Engineer: The target is a pyrin domain-containing protein from Aquarana catesbeiana: MATSSSSQGSASGVLGKVPQTPGDLIIYSLEDLKGSDFKRFRNKLSDFSYGDKRPIPQGRLENADWITTKDLLIVTYGEEGALDVTIHVLTLISLMGPANDLQERRAQHGELSSITTIS

The starting nanobody, numbered sequentially along its chain: QVQLQESGGGLVQAGGSLRLSCAASGSVSGIDAMGWYRQAPGKQRELVAHSLTPRAINYADSVKGRFTISRDNAKNTVYLQMNSLKPEDTAVYYCNAIIFLRGRGADEYWGQGTQVTVSS

Computed backbone of the complex, before any changes:
Amino acid sequence: MATSSSSQGSASGVLGKVPQTPGDLIIYSLEDLKGSDFKRFRNKLSDFSYGDKRPIPQGRLENADWITTKDLLIVTYGEEGALDVTIHVLTLISLMGPANDLQERRAQHGELSSITTIS
Amino acid sequence: QVQLQESGGGLVQAGGSLRLSCAASGSVSGIDAMGWYRQAPGKQRELVAHSLTPRAINYADSVKGRFTISRDNAKNTVYLQMNSLKPEDTAVYYCNAIIFLRGRGADEYWGQGTQVTVSS
């Protein structure tokens, strides 16, 4: 369940050619949140739908740590969906710095962004 | 400098429909998220609908199934289609836009609001 990636790596903004998984990017974003902000994140996440997928039940999130929360995001929404949902929830709870940081890390990682301006 | 202008509000009977529009102007390339909030007299502003991507859309529980958010990128415009309106939907509706800045967080913009009044 735990990854080998460093949870203290928030100071590094650029990654080498070694892949950073969407799960790694999510953990980097969540582990730096204050406890109260992480609780707000989980609360908003339990109310968030993505495409035709139902929200993650509050009972699964209530006492989840950031690793469990990342796993639930990926299982529920897929890797790209988990990134989209994480960025959007951070934005909706007014954590714009963390939301933008995750968006920038996703773009630098070279993954196709599901964030578009087309509707 | 982004300016948001809402339109489409008004008076409507319960069960009716309205379509709100919010046009962004100014230096508007690359708006990342857009959405709608509302505020009734004496209450706090609350989220109605917000879109980051076509699939990443969040609705308040009270409007799910009745309201639909959509965007027209060519016009830098977000819409809110409001169906089956109830008196409880009476509020000033505000457009919101978020632009992520490279390395600098984000700018958040708000419109002036448009009144929606639903009579019984």

Analyst: Every structure and binding outcome here is computed rather than measured.

Engineer: The first trial is F100N+R102Y, in the binder's CDR3. F100 rests against target I87, A99, N100 and Q103, while R102 only grazes target E104. Does the pair strengthen binding?

Analyst: No, predicted binding gets much weaker, with no reliable bound arrangement. Replacing a nestled aromatic ring with a small polar group is a plausible cause, though R102Y could contribute.

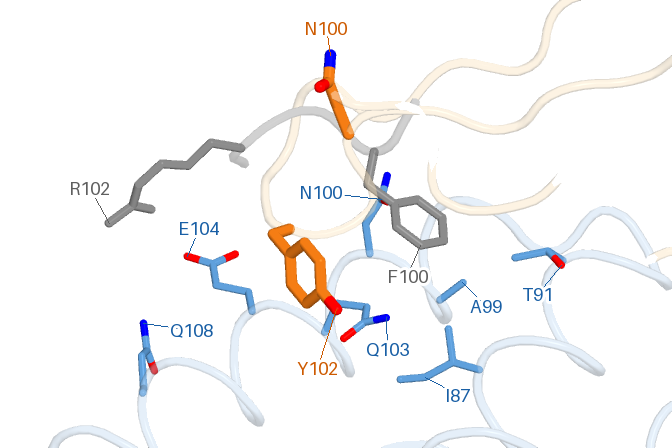
F100N+R102Y near target I87, N100 and E104, with old side chains gray, new ones orange and target residues blue. Here and below, any dashes link polar atoms that lie close in one sampled model; some don't hold up in repeat predictions, and the text doesn't count them.

Engineer: L52I+N58E+F100N also changes CDR2. Binder L52 lies against target I87 and H88. Binder N58 hydrogen-bonds to target K44 and the D47 backbone, and touches F48 and L92. Keep it or drop it?

Analyst: Drop it; modelled binding suffers badly, and the binder has no convincing placement. The F100 ring is missing again, and glutamate near target D47 may add repulsion.

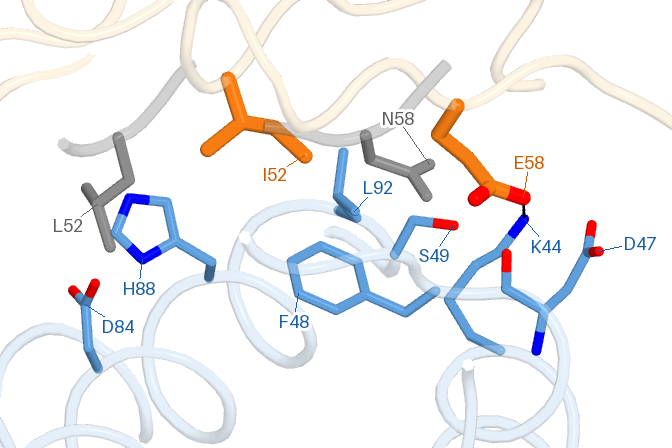
N58E and L52I near target K44, D47 and H88.

Engineer: Binder A56 touches target Y50, and its backbone hydrogen-bonds to target H88. What does A56Y do to affinity?

Analyst: It sharply reduces predicted affinity, leaving no trustworthy complex. Tyrosine is probably too large for a spot where the backbone comes so close to the target.

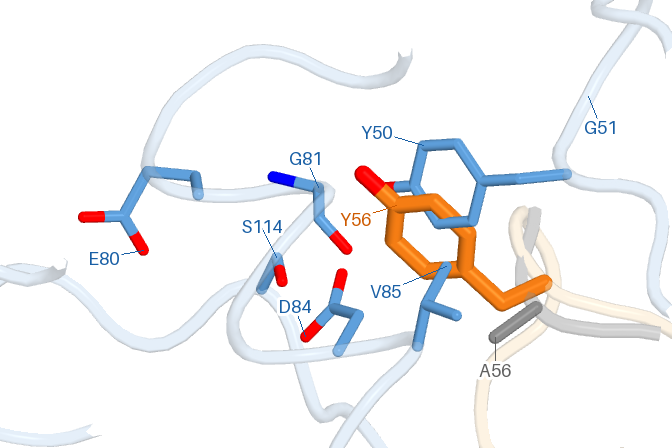
A56Y laid onto the parent's pose, near target Y50, D84 and V85.

Engineer: In S51Y+G103W, binder S51 only brushes target H88, and the backbone of binder G103 hydrogen-bonds to target E104. Does this tighten the hold?

Analyst: No, the computed hold is far weaker, with no dependable binding position. Either bulky ring could crowd its loop, and losing glycine may restrict how CDR3 bends.

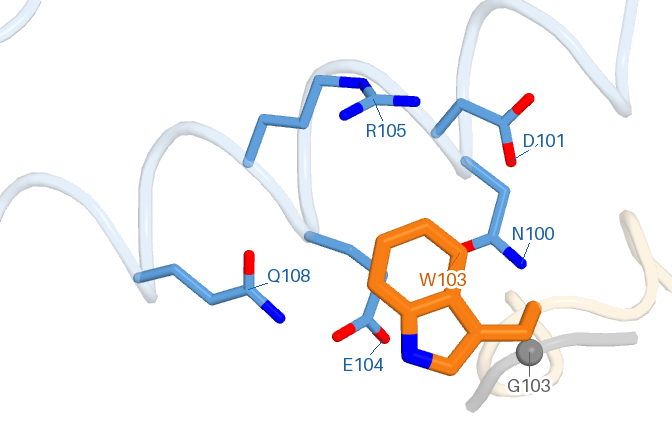
G103W near target N100, D101 and E104.

Engineer: F100Y adds a hydroxyl to the binder ring that sits among target I87, A99, N100 and Q103. Would you keep it?

Analyst: Drop it; predicted binding suffers. The tyrosine retains I87 and N100 and hydrogen-bonds to target T91, but leaves A99 and Q103. Binder L52 reaches target D84, while binder I98 loses target M96. The new bond apparently cannot repay the disturbed packing.

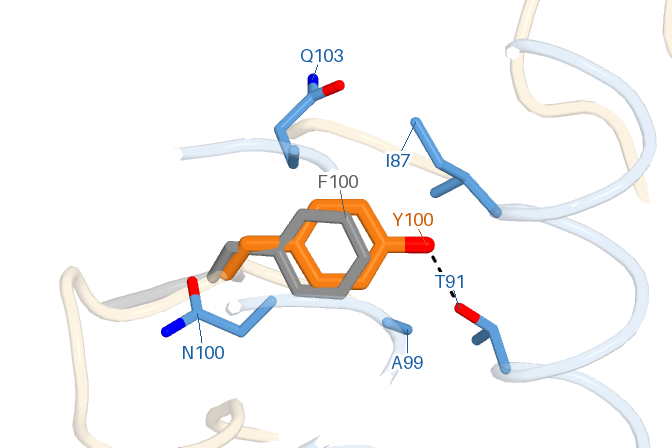
F100Y among target I87, T91, A99, N100 and Q103.

Engineer: Binder T53, in CDR2, makes only glancing contact with target D84. What does T53Y do to affinity?

Analyst: It raises predicted affinity, so this becomes the parent. Y53 makes a backbone hydrogen bond with target Q103. Binder R55 leaves target Y50 and G51 for a salt bridge with D84, though near the like-charged R106, and binder A56 loses its bond to H88. The larger residue seems to reseat the loop favorably.

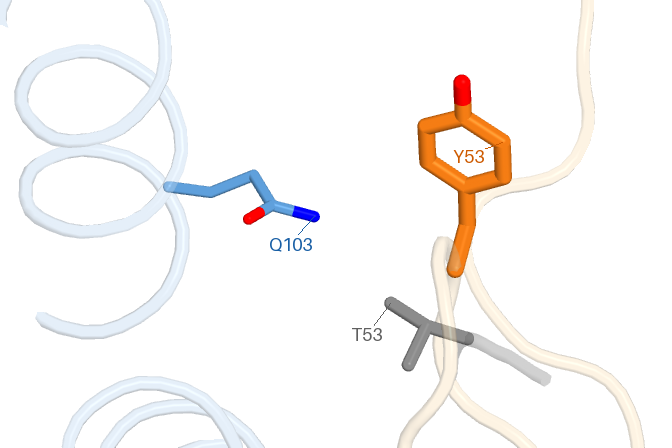
T53Y near target Q103, with the old binder laid onto the new pose.

Engineer: Binder N58 now touches target F48 and hydrogen-bonds to the S49 backbone. Does N58F strengthen binding?

Analyst: No, modelled binding gets much weaker. Phenylalanine still touches F48 but cannot make that bond, and binder R55 stops packing against target D84. The ring may be too bulky to lie comfortably along this target strand.

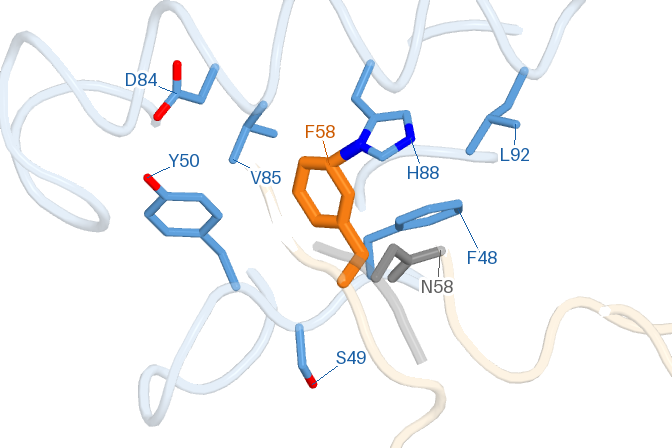
N58F near target F48, S49 and H88.

Engineer: Next is R55N+R104K+E108L. Binder R55 forms salt bridges with target E80 and D84. Binder R104 touches target G97 and pairs with D101, while binder E108 skims target M96. Keep or drop?

Analyst: Drop it; expected binding falls steeply. All the new residues make only faint contact, and binder I98 and A106 come off target M96. Gains elsewhere, including a salt bridge from binder K64 to target D47, apparently cannot compensate. No single edit can be blamed.

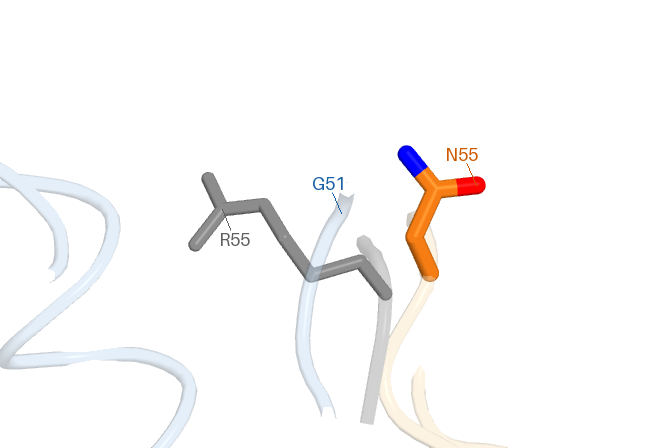
R55N near target G51, with the old binder laid onto the new pose.

Engineer: What about affinity with Y53N+N58F? Binder Y53 has its backbone bond with target Q103, and N58 lies against target F48, bonded to S49.

Analyst: Predicted affinity is reduced. N53 loses that bond and only brushes target D84. F58 touches target D47, F48 and L92, but binder A56 comes off H88, suggesting the ring displaces CDR2. The contacts don't explain why this costs less than N58F alone.

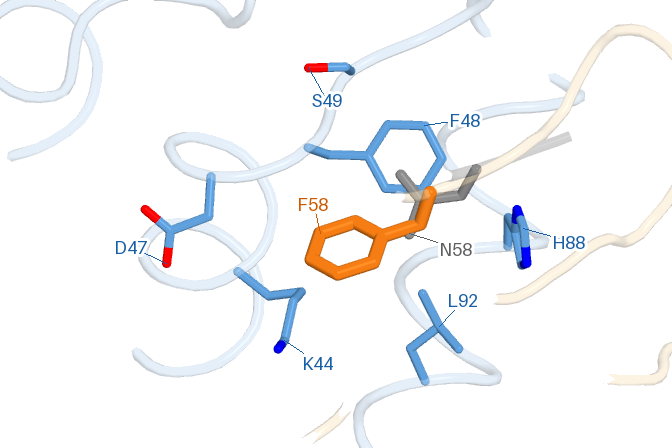
N58F near target D47, F48 and L92.

Engineer: In P54I+Y59N+L101A, binder P54 grazes target D84, Q103 and R106, binder Y59 grazes target S49, and binder L101 hydrogen-bonds through its backbone to target N100. Is the hold stronger?

Analyst: No, it is predicted to be far weaker, with no credible docking. Alanine could make the same backbone bond, so the contacts offer little explanation; loop shapes may have changed.

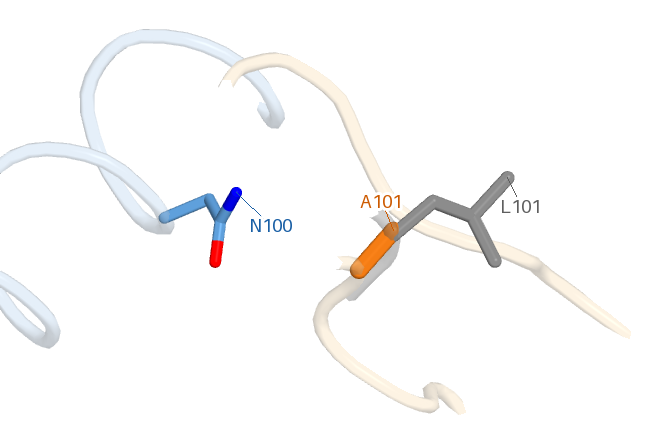
L101A beside target N100.

Engineer: Now L52M+A56S. Binder L52 sits against target I87 and H88, and A56 against target D84 and H88. Would you keep this variant?

Analyst: Keep it; computed binding improves, making it the parent. M52 holds both contacts and extends to target T91. S56 touches target Y50 and H88 and hydrogen-bonds to the histidine. Flexible methionine and compact serine both seem to suit this helix face, though their shares can't be separated.

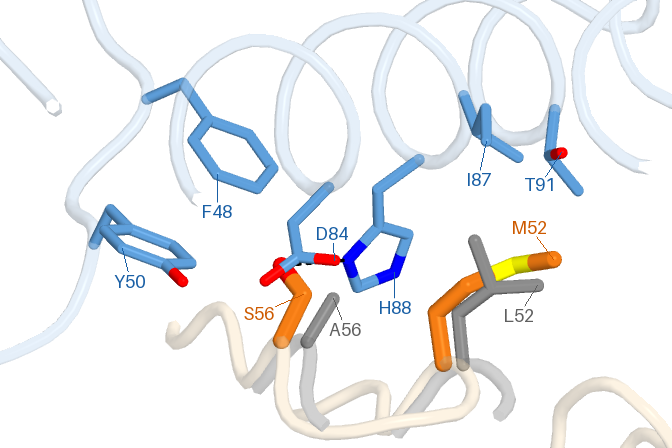
A56S and L52M near target Y50, I87, H88 and T91.

Engineer: Binder F100 still nestles by target I87 and A99, and the backbone of binder G105 hydrogen-bonds to target N100. What does F100R+G105Y do to affinity?

Analyst: It greatly reduces modelled affinity, and no reliable complex emerges. Arginine brings charge into a partly hydrophobic site, and tyrosine adds bulk where the backbone hugs the target. Either could be responsible.

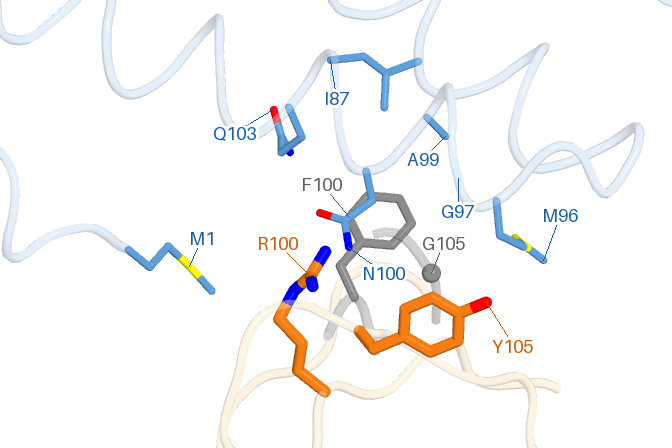
F100R+G105Y laid onto the parent's pose, near target I87, M96 and N100.

Engineer: Binder D32, in CDR1, has no lasting contact with the target. Does D32N strengthen binding?

Analyst: No, predicted binding gets much weaker, and the binder's placement becomes uncertain. Interface contacts don't account for this. The aspartate's charge might help organize the binder's own loops.

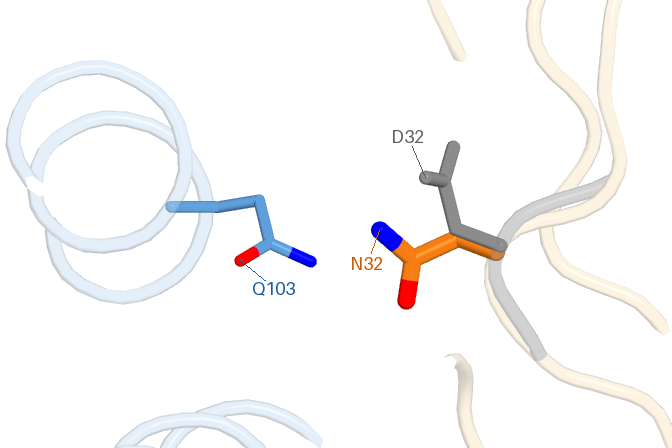
D32N laid onto the parent's pose, with target Q103.

Engineer: F100G+R104K removes the binder's ring from target I87, A99, N100 and Q103, and changes the arginine that touches target G97 and pairs with D101. Keep or drop?

Analyst: Drop it; expected binding suffers heavily. Both new residues merely skim target N100. Binder L101 moves onto target T91 and A99, but binder L101, G103 and G105 lose their backbone bonds to target N100 and E104. The ring probably anchors the loop, although R104K may contribute.

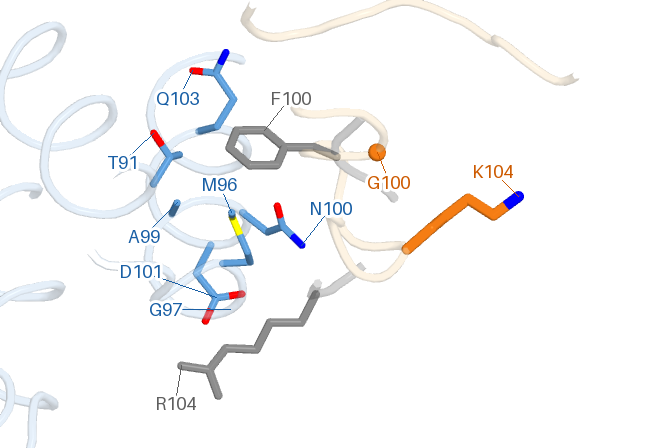
F100G+R104K near target A99, N100 and D101.

Engineer: In P54E+N58A+R104G, binder P54 touches target D84, N58 touches target F48, and R104 has its salt bridge with target D101. What happens to affinity?

Analyst: Predicted affinity rises, and this becomes the parent. E54 has no steady contact, G104 only brushes target N100, and A58 fits against target D47 and F48. Binder Y53 now packs against target D84 and I87 and hydrogen-bonds to Q103. Binder R55 gives up its D84 salt bridge but escapes target R106. CDR2 may sit more snugly, though no one edit can claim the gain.

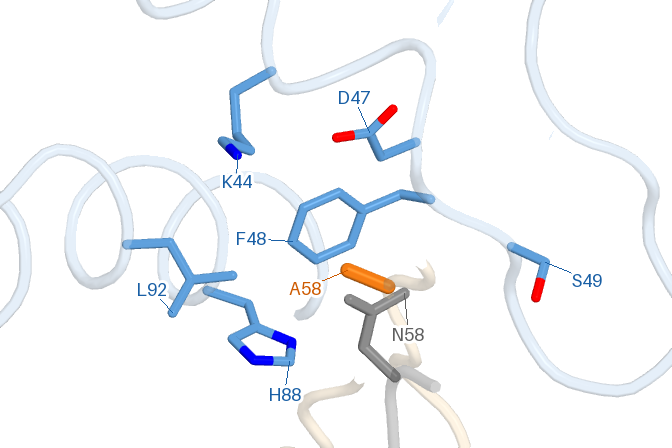
N58A near target D47, F48 and L92.

Engineer: Binder R55 now lies against target Y50 and G51, with a backbone-to-backbone hydrogen bond to G51. Does R55K strengthen the hold?

Analyst: No, modelled binding stays roughly where it was, so the parent stands. Lysine reproduces those contacts, probably because they need only the backbone and a long side chain.

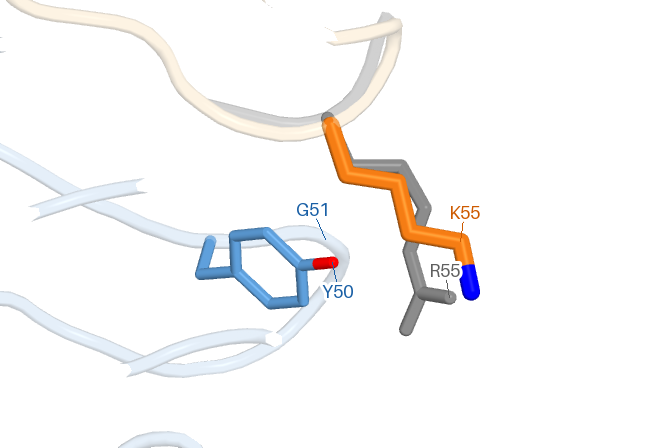
R55K beside target Y50 and G51.

Engineer: Which design is best overall?

Analyst: The one carrying L52M+T53Y+P54E+A56S+N58A+R104G. It is predicted to bind far better than the start, with a confidently modelled interface: QVQLQESGGGLVQAGGSLRLSCAASGSVSGIDAMGWYRQAPGKQRELVAHSMYERSIAYADSVKGRFTISRDNAKNTVYLQMNSLKPEDTAVYYCNAIIFLRGGGADEYWGQGTQVTVSS

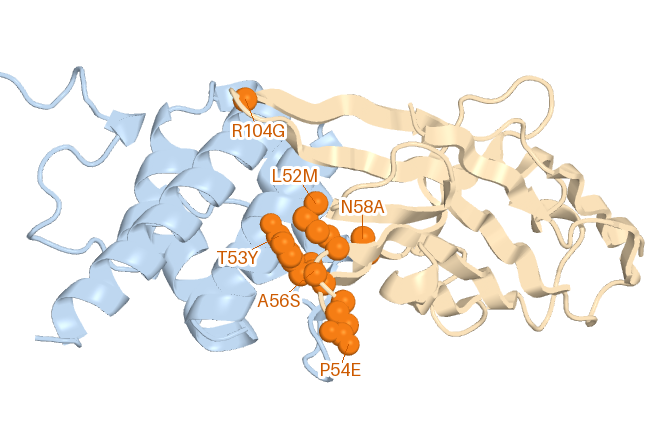
The final complex, with the target pale blue, the binder pale orange and side chains that differ from the start as orange spheres.

Engineer: So what does this target want from a binder?

Analyst: The predictions favor close packing on its helices and backbone pairing along its strand. In CDR3, they favor phenylalanine at binder 100, against target I87, A99, N100 and Q103. Every variant replacing it fares worse, even with tyrosine alone. Binder I98 and A106 cover target M96, while the backbones of L101 and G105 bond to target N100.

In CDR2, they favor tyrosine at 53, a flexible hydrophobic residue at 52 and small residues at 56 and 58. Binder H50 and S56 hydrogen-bond to target H88, and the backbones of binder 55, 57 and 59 pair with target G51, S49 and D47. Arginine and lysine serve about equally at 55, and the salt bridges from binder 55 and 104 appear dispensable.

The predictions argue against aromatic bulk at binder 56 or 58 and, less certainly, in place of glycines 103 and 105. They also favor keeping binder D32, despite its lack of steady target contact.